# Side-chain substitutions in a minibinder against S23 ribosomal protein

The target was the S23 ribosomal protein from Cyanophyceae.

Target sequence: MSQFLTRKQRYIIDQLPIRLGGIAANLARVNSFGKNPKNSKLVASLLRESAWFIEWSAPDTSLEFALELVEIQRQIVRWLADWSRIWNDELEREIVLAKSQNWSESLLIRSGLLEP

Starting binder sequence: NKLEKKIEKMAEDADDDDDDDDDDDYDVAELLLRIMKAFLKILKKAKNKKQRRAALKLLKGMKKDWADYFSKDDELGKIFEALVNEAEEKIKQ

Backbone model:
Amino acid sequence: MSQFLTRKQRYIIDQLPIRLGGIAANLARVNSFGKNPKNSKLVASLLRESAWFIEWSAPDTSLEFALELVEIQRQIVRWLADWSRIWNDELEREIVLAKSQNWSESLLIRSGLLEP
Amino acid sequence: NKLEKKIEKMAEDADDDDDDDDDDDYDVAELLLRIMKAFLKILKKAKNKKQRRAALKLLKGMKKDWADYFSKDDELGKIFEALVNEAEEKIKQ
């Protein structure tokens, strides 16, 4: 299945709560993998993929939630534009990890995956 | 629609160039184009002036974030200005 579907095509097959859960999962992985300084490339890739997933899911959410998602996207782009400096500064790196974890937890709450 | 097609094409062109740079120097243009794509679709769904103003506020914040970058890349800056103008016109509706 995955060999002849693009990443976008694989992602949009899932229902919206699962798509939002995918963003949350990537952002949680930023926090966990980012604790190892050797994982700069992996963490940047997770952030970039999160920005892609936001592009592919936000238009299907309420407008207010969509704007919150785009604010996450906006911050991710600011980080990636200056990634070498941010990753090599321990305090800046810790901010990336902490914000990503907070976003992950918020997205899980908002996604509907936790609905009874 | 012409703005949406141009943004789509530029984003696809940026994707083709990802393989030759390392992770420390990510393509800002590609990422900004993806935000613009998402934003255009979100703006089409705004139903009232309050929602359109909230969207415009976010766009203007992005313009401030990247003002220096846009001054160095005329084409991307023009596309971003077109998006802001479209949002301002929709507020009048």

No experiment stands behind the structures or binding outcomes described here; all are computed predictions.

## 1. I35L and I42V

Both substitutions lay in the binder's second helix, where I35 rested against target Q73 and V77, and I42 against target L63 and A66. Comparison with the starting design predicted far stronger binding, and both were carried forward.

L35 additionally reached target R74, while V42 settled among target A58, A66 and L67. Binder K45 gained a hydrogen bond to the target's T61 backbone, although binder E30 lost its polar links to target R48 and W52. The reshaped nonpolar side chains probably fitted more closely, but their contributions could not be separated.

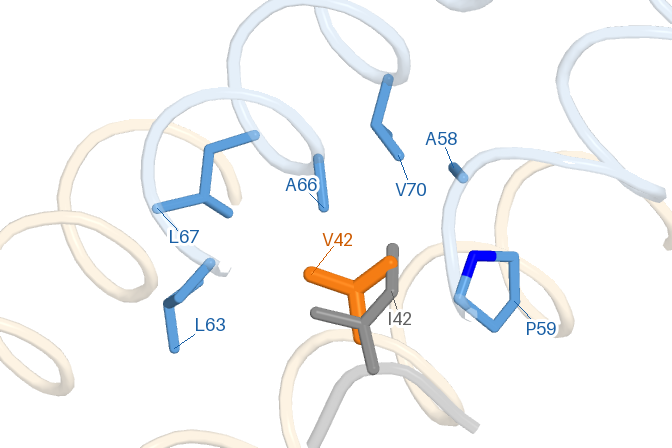
I42V beside target A58, P59, L63, A66, L67 and V70, with the old side chain gray, the new one orange and target residues blue. Throughout, dashed lines are the polar contacts of just the one model drawn; the text goes by what most predictions agree on, which may be fewer bonds.

## 2. D15E and D65E

Binder D15, in the first helix, had no lasting target contact; D65, in the third, formed salt bridges with target R74 and R78. Relative to the best design so far, this candidate was expected to bind far more weakly.

E15 remained free and E65 kept the bridges, but binder G61 lost its backbone hydrogen bond to target R74. The longer acid may have disturbed the neighboring fit.

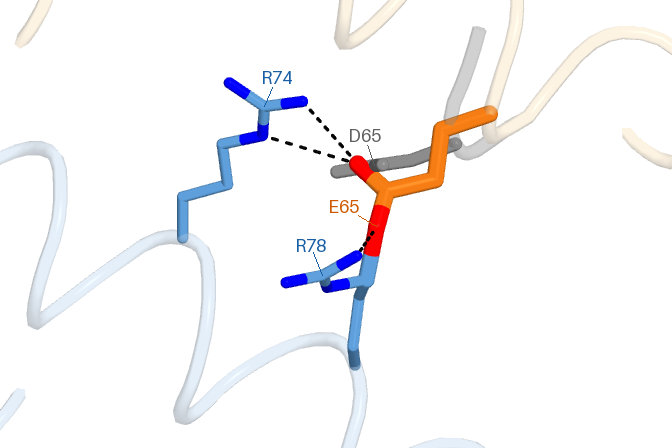
D65E with target R74 and R78.

## 3. D17E, D18S and K41P

The binder's first-helix D17 and D18 stood clear of the target, while second-helix K41 lay against target P59. The predicted effect was reduced binding.

P41 kept that contact and S18 grazed target R48, but the binder moved, and its F39 left target V70. Proline lacks the amide hydrogen needed within a helix and may have distorted this one.

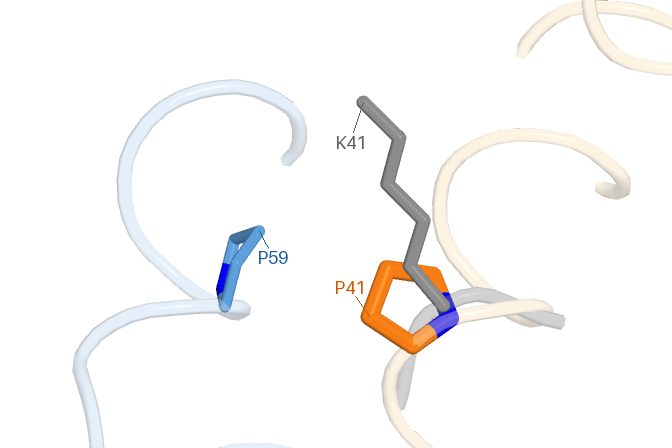
K41P with target P59.

## 4. A55L and D65Y

In the binder's third helix, A55 brushed target L67 and D65 paired with target R74 and R78. Set against the best design so far, the pair gave a prediction of much weaker binding.

No reliable bound arrangement emerged, so new contacts could not be assigned. Lost charge pairing and added bulk were both plausible causes.

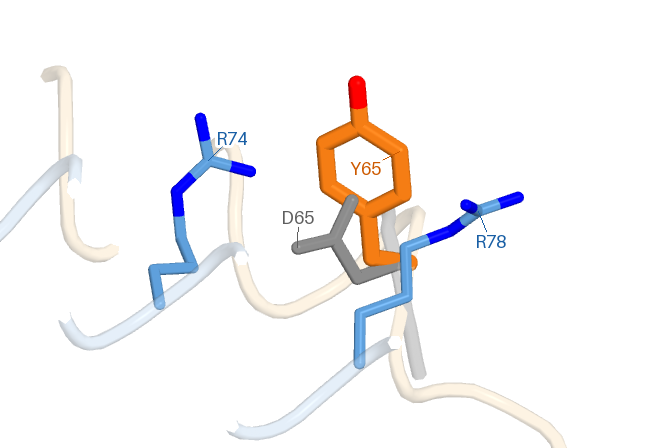
D65Y with target R74 and R78.

## 5. Y26W, L35I and K45E

Binder loop residue Y26 touched target A44, R48 and L80, and L35 touched target Q73, R74 and V77. Second-helix K45 hydrogen-bonded to the target backbone at P59 and T61. Relative to the best design so far, the modelled binding was weaker.

As the binder resettled, W26 lost target A44, I35 lost target R74, and E45 merely skimmed target L63. A carboxylate cannot donate hydrogen bonds to backbone carbonyls, which probably contributed.

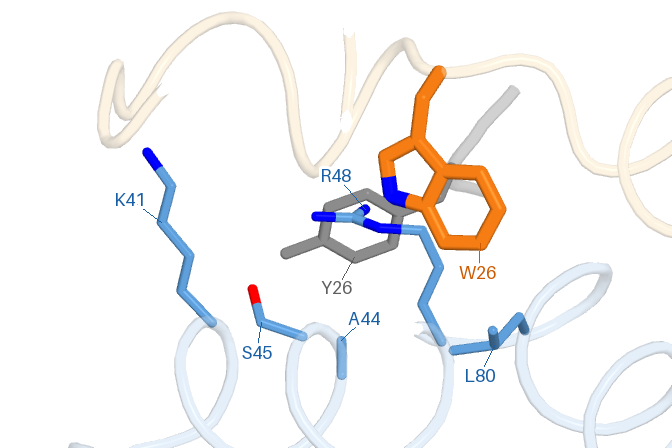
Y26W with target K41, A44, S45, R48 and L80.

## 6. D15E, K41W and L58Y

Binder D15 was unengaged, K41 met target P59, and third-helix L58 met target V70 and E71. The prediction was a large loss of binding.

W41 stayed on target P59, while Y58 added target R74 and a hydrogen bond to the target's V70 backbone. However, the binder shifted and its A38 and V42 lost contacts, suggesting that the rings were accommodated at their neighbors' expense.

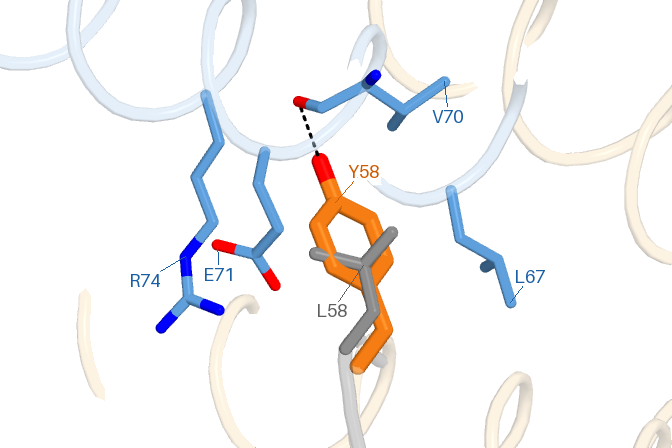
L58Y with target L67, V70, E71 and R74.

## 7. E30R, R34K and A55Q

In the binder's second helix, E30 grazed target W52, while R34 lay against target W52 and E55, forming a salt bridge with the latter. Binder A55 brushed target L67. Compared with the best design so far, binding was computed to be far weaker.

R30 found no partner and Q55 leaned on target L67. K34 kept the bridge but no longer lay along target E55, and binder Y26 lost target A44 and L80 as the complex rearranged. Lysine may have supplied arginine's charge without its broad contact surface.

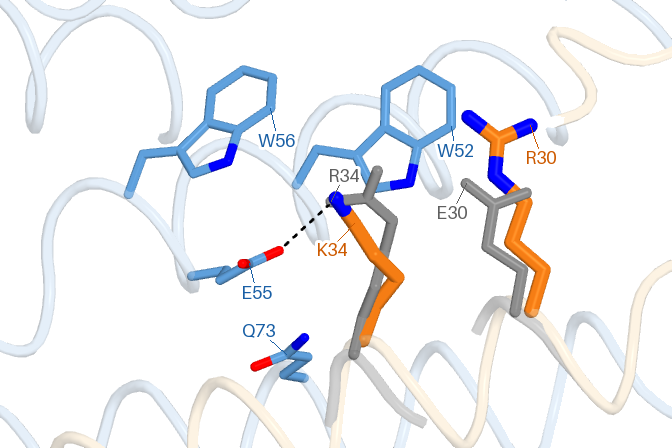
R34K and E30R with target W52, E55, W56 and Q73.

## 8. D25E and K45R

Binder loop residue D25 lightly touched target W83, and K45 bonded to the target backbone at P59 and T61. Relative to the best design so far, this candidate was expected to bind about equally well, and it was not retained.

In an altered placement, E25 made a backbone hydrogen bond with target R48. R45 kept the bond to target T61 and exchanged target P59 for L63. Binder D24 gained a salt bridge to target K41, but binder A38 and F39 lost contacts, so gains and losses apparently cancelled.

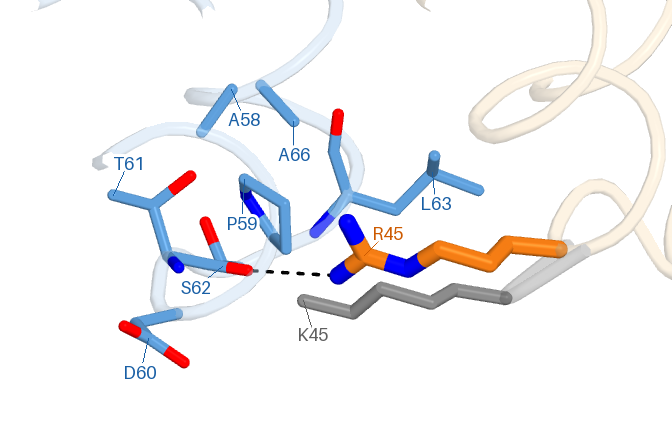
K45R with target A58, P59, D60, T61, S62, L63 and A66.

## 9. D17S, R34L and Q51W

Binder D17 was free, R34 engaged target W52 and E55, and third-helix Q51 rested on target L63. The predicted result was sharply reduced binding.

L34 touched target A51, W52 and E55 but could not form a salt bridge, and W51 added target E64. Binder K41 paired with target E55 in the shifted complex, apparently without making up for the arginine.

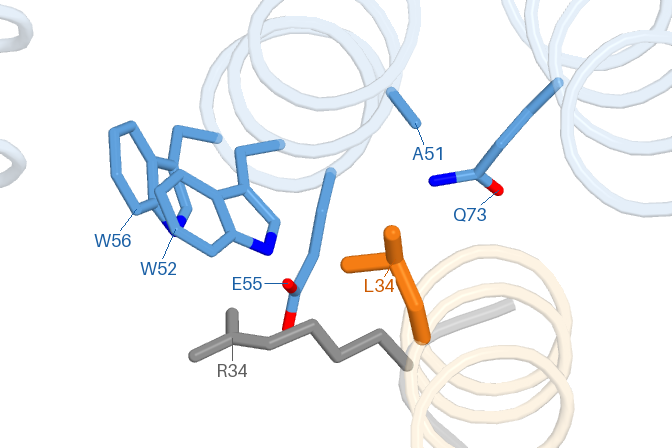
R34L with target A51, W52, E55, W56 and Q73.

## 10. D17E, L35I and Q51W

Binder D17 had no partner, L35 spanned target Q73, R74 and V77, and Q51 met target L63. The comparison with the best design so far predicted weaker binding.

W51 spread across target L63, E64 and L67, but the binder moved and its Y26 lost target A44 and L80. I35 again missed target R74, suggesting that leucine's more distant branch point suited this site.

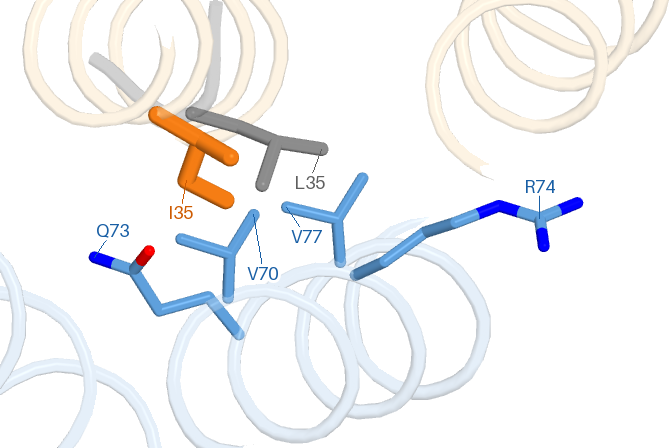
L35I with target V70, Q73, R74 and V77.

## 11. D18N, L35F and L58F

Binder D18 was unengaged, L35 lay on target Q73, R74 and V77, and L58 on target V70 and E71. Relative to the best design so far, the expected binding was much weaker.

N18 grazed target R48 and F58 added target R74, while F35 gave up target R74 and V77 for V70. Both rings met the same target valine and may have crowded the site.

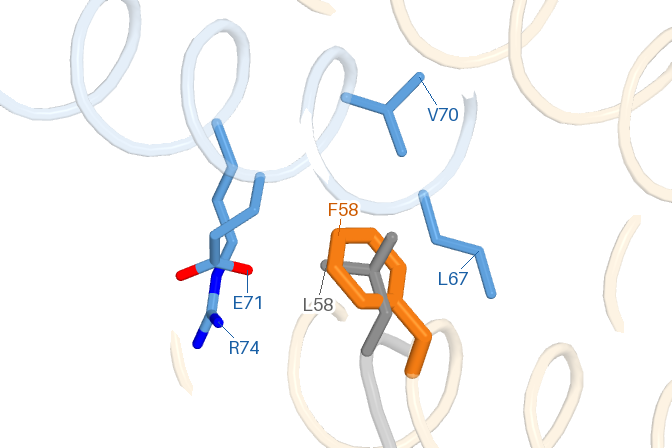
L58F with target L67, V70, E71 and R74.

## 12. D25A, R34K and F39N

Binder D25 brushed target W83, R34 engaged target W52 and E55, and second-helix F39 covered target V70. The prediction was a steep fall in binding.

The binder shifted, leaving A25 free, K34 without a salt bridge and N39 only just reaching target V70. Losing both an ion pair and nonpolar cover probably accounted for the decline.

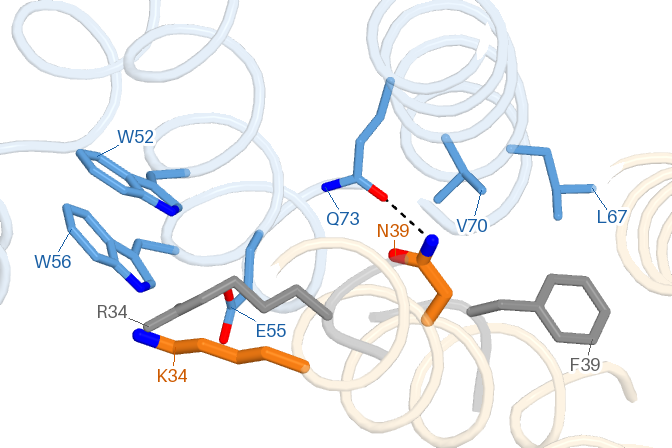
R34K and F39N with target W52, E55, W56, L67, V70 and Q73.

## 13. D18S, L31M and D65P

Binder D18 was free, second-helix L31 nestled against target V77 and L80, and D65 bridged target R74 and R78. Against the best design so far, this combination was predicted to bind far less well.

M31 preserved the leucine's contacts and S18 stayed free. P65 still touched target R78, but its missing charge and likely strain on the helix offered the readiest explanation.

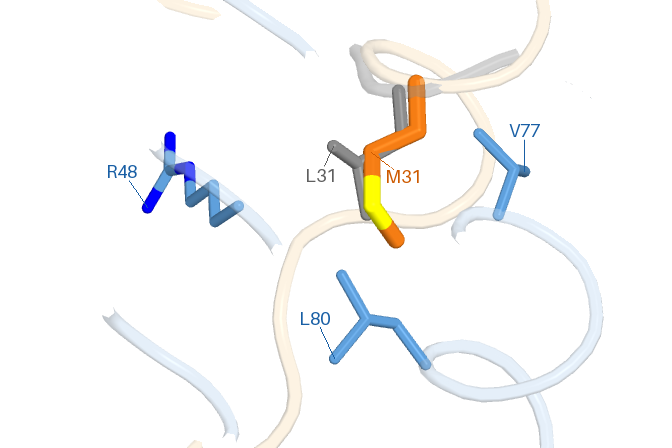
L31M with target R48, V77 and L80.

## 14. D17E, A38N and A55I

Binder D17 made no lasting contact, second-helix A38 touched target E55, and A55 skimmed target L67. Relative to the best design so far, binding was modelled as weaker.

N38 left target E55 and hydrogen-bonded to target Q73, while I55 pressed on target L67. Binder V42 and L58 lost contacts in the shifted complex, perhaps displaced by the bulkier residue at position 55.

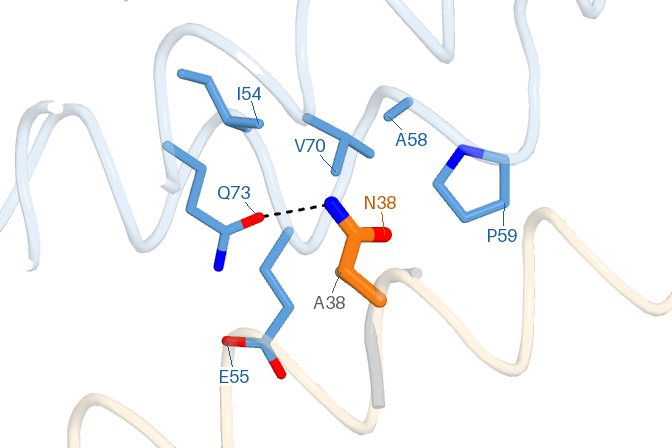
A38N with target I54, E55, A58, P59, V70 and Q73.

## 15. D16N and F39L

The binder's first-helix D16 stood apart from the target, whereas F39 covered target V70. The predicted effect was diminished binding.

Neither new residue held a target contact, and the binder changed position. Leucine, though nonpolar, was probably too short to replace the ring.

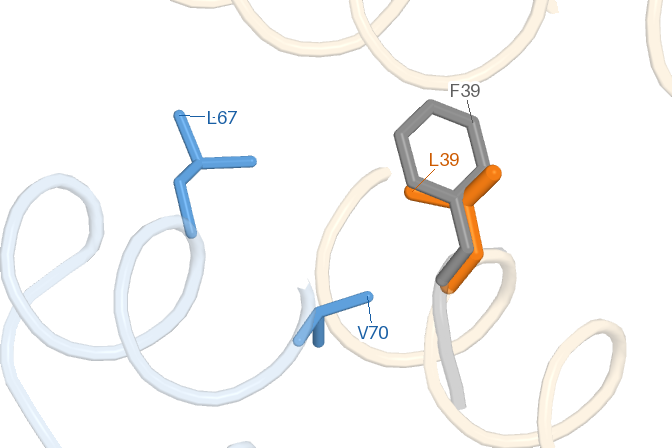
F39L with target L67 and V70.

## 16. D23E, R34I and A38P

Binder loop residue D23 grazed target K41, R34 engaged target W52 and E55, and A38 touched target E55. Comparison with the best design so far predicted much weaker binding.

With the binder repositioned, E23 remained marginal and P38 added target P59. I34 met target A51 and W52 and made a backbone hydrogen bond with target Q73. The lost salt bridge and a mid-helix proline were both likely liabilities.

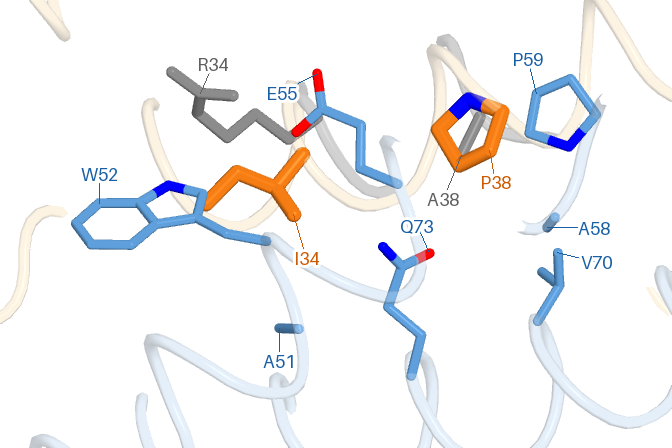
R34I and A38P with target A51, W52, E55, A58, P59, V70 and Q73.

## 17. D17S and D25E

Binder D17 had no target partner, and D25 only brushed target W83. Relative to the best design so far, the expected binding was about the same, and neither substitution was kept.

Neither new side chain engaged the target, consistent with both lying outside the main interface.

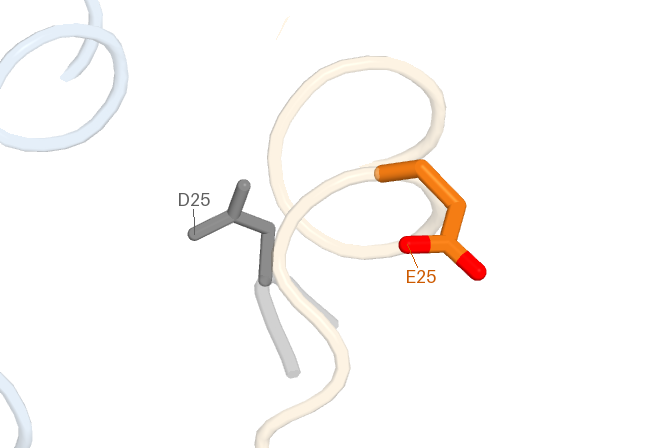
D25E, with the old binder laid onto the new pose and no target residue near enough to draw.

## 18. D16E, D25E and A29S

Binder D16 and second-helix A29 were unengaged, and D25 skimmed target W83. The prediction was essentially unchanged binding, and the best design so far stood.

All the new residues were free of lasting target contact. The binder moved and its Y26 left target L80, a loss that was apparently tolerated.

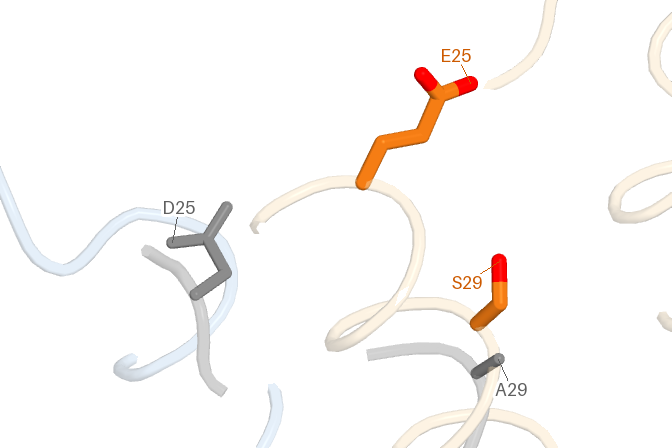
D25E and A29S, with the old binder laid onto the new pose and no target residue near enough to draw.

## 19. V28T, A38N and K45R

Along the binder's second helix, V28 touched target A81, A38 touched target E55, and K45 bonded to the target backbone at P59 and T61. Set against the best design so far, this candidate was predicted to bind more strongly, and its substitutions were carried forward.

T28 only grazed target A81. N38 hydrogen-bonded to target Q73 while staying against target E55, and R45 bonded to the target backbone at A58 and T61 and lay on target L63. As the binder resettled, its Q51 gained a hydrogen bond to target E64, although its D65 lost the salt bridge to target R78. The new hydrogen bonds may have helped jointly, since A38N and K45R had each appeared earlier, in other combinations, without a predicted gain.

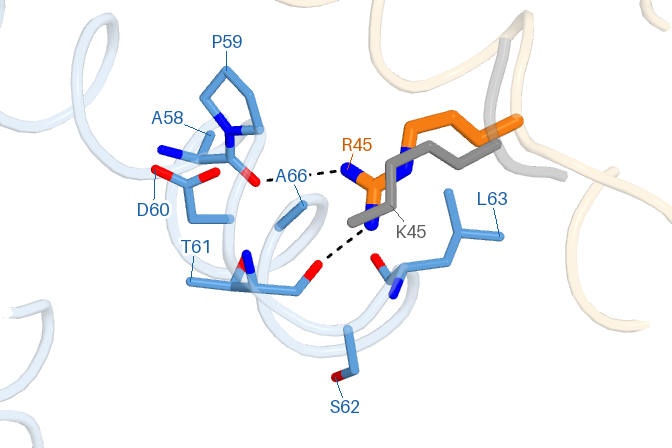
K45R with target A58, P59, D60, T61, S62, L63 and A66.

## What the target wants from a binder

Candidate 19 was the best overall, carrying V28T, I35L, A38N, I42V and K45R. Its interface was modelled with confidence, and its predicted binding was far stronger than that of the starting design.

Final binder sequence: NKLEKKIEKMAEDADDDDDDDDDDDYDTAELLLRLMKNFLKVLKRAKNKKQRRAALKLLKGMKKDWADYFSKDDELGKIFEALVNEAEEKIKQ

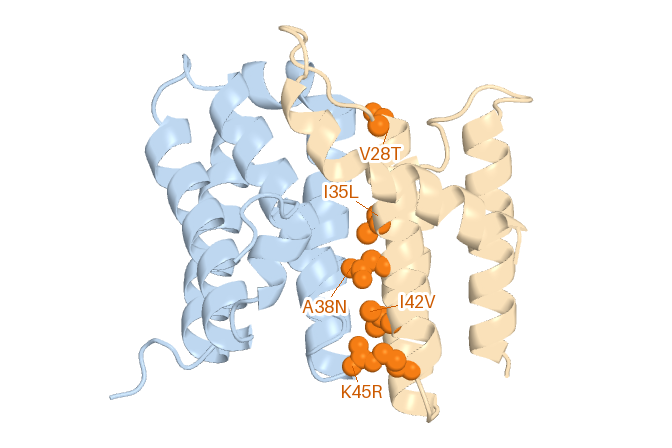
The final complex, with the target pale blue, the binder pale orange and side chains that differ from the start as orange spheres.

The predictions favored closely fitted nonpolar side chains along the target helix running from L63 to A81. On the binder, these were leucine at 31 and 35, phenylalanine at 39, valine at 42 and leucine at 58, supported by M62 and W66. Binder Y26 extended the contact to target A44, R48 and L80.

Around this core, they favored arginine at binder position 34 against target W52 and E55, and aspartate at 65 beside target R74 and R78. The best design also had hydrogen-bonding side chains at 38, 45 and 51: asparagine for target Q73, arginine for the target backbone at A58 and T61, and glutamine for target E64. The binder's G61 backbone bonded to target R74, and its D22 paired with target K41.

The predictions disfavored candidates with proline within the contacting helices, aromatic rings at binder positions 35 or 58, larger residues at 55, smaller ones at 39, an acid at 45, or any tested replacement for R34 or D65. Because substitutions always came in groups, these preferences remained inferences. Some changes in the binder's acidic stretch, such as D25E, appeared to matter little, and extra contacts were no guarantee of stronger predicted binding when neighboring residues lost theirs.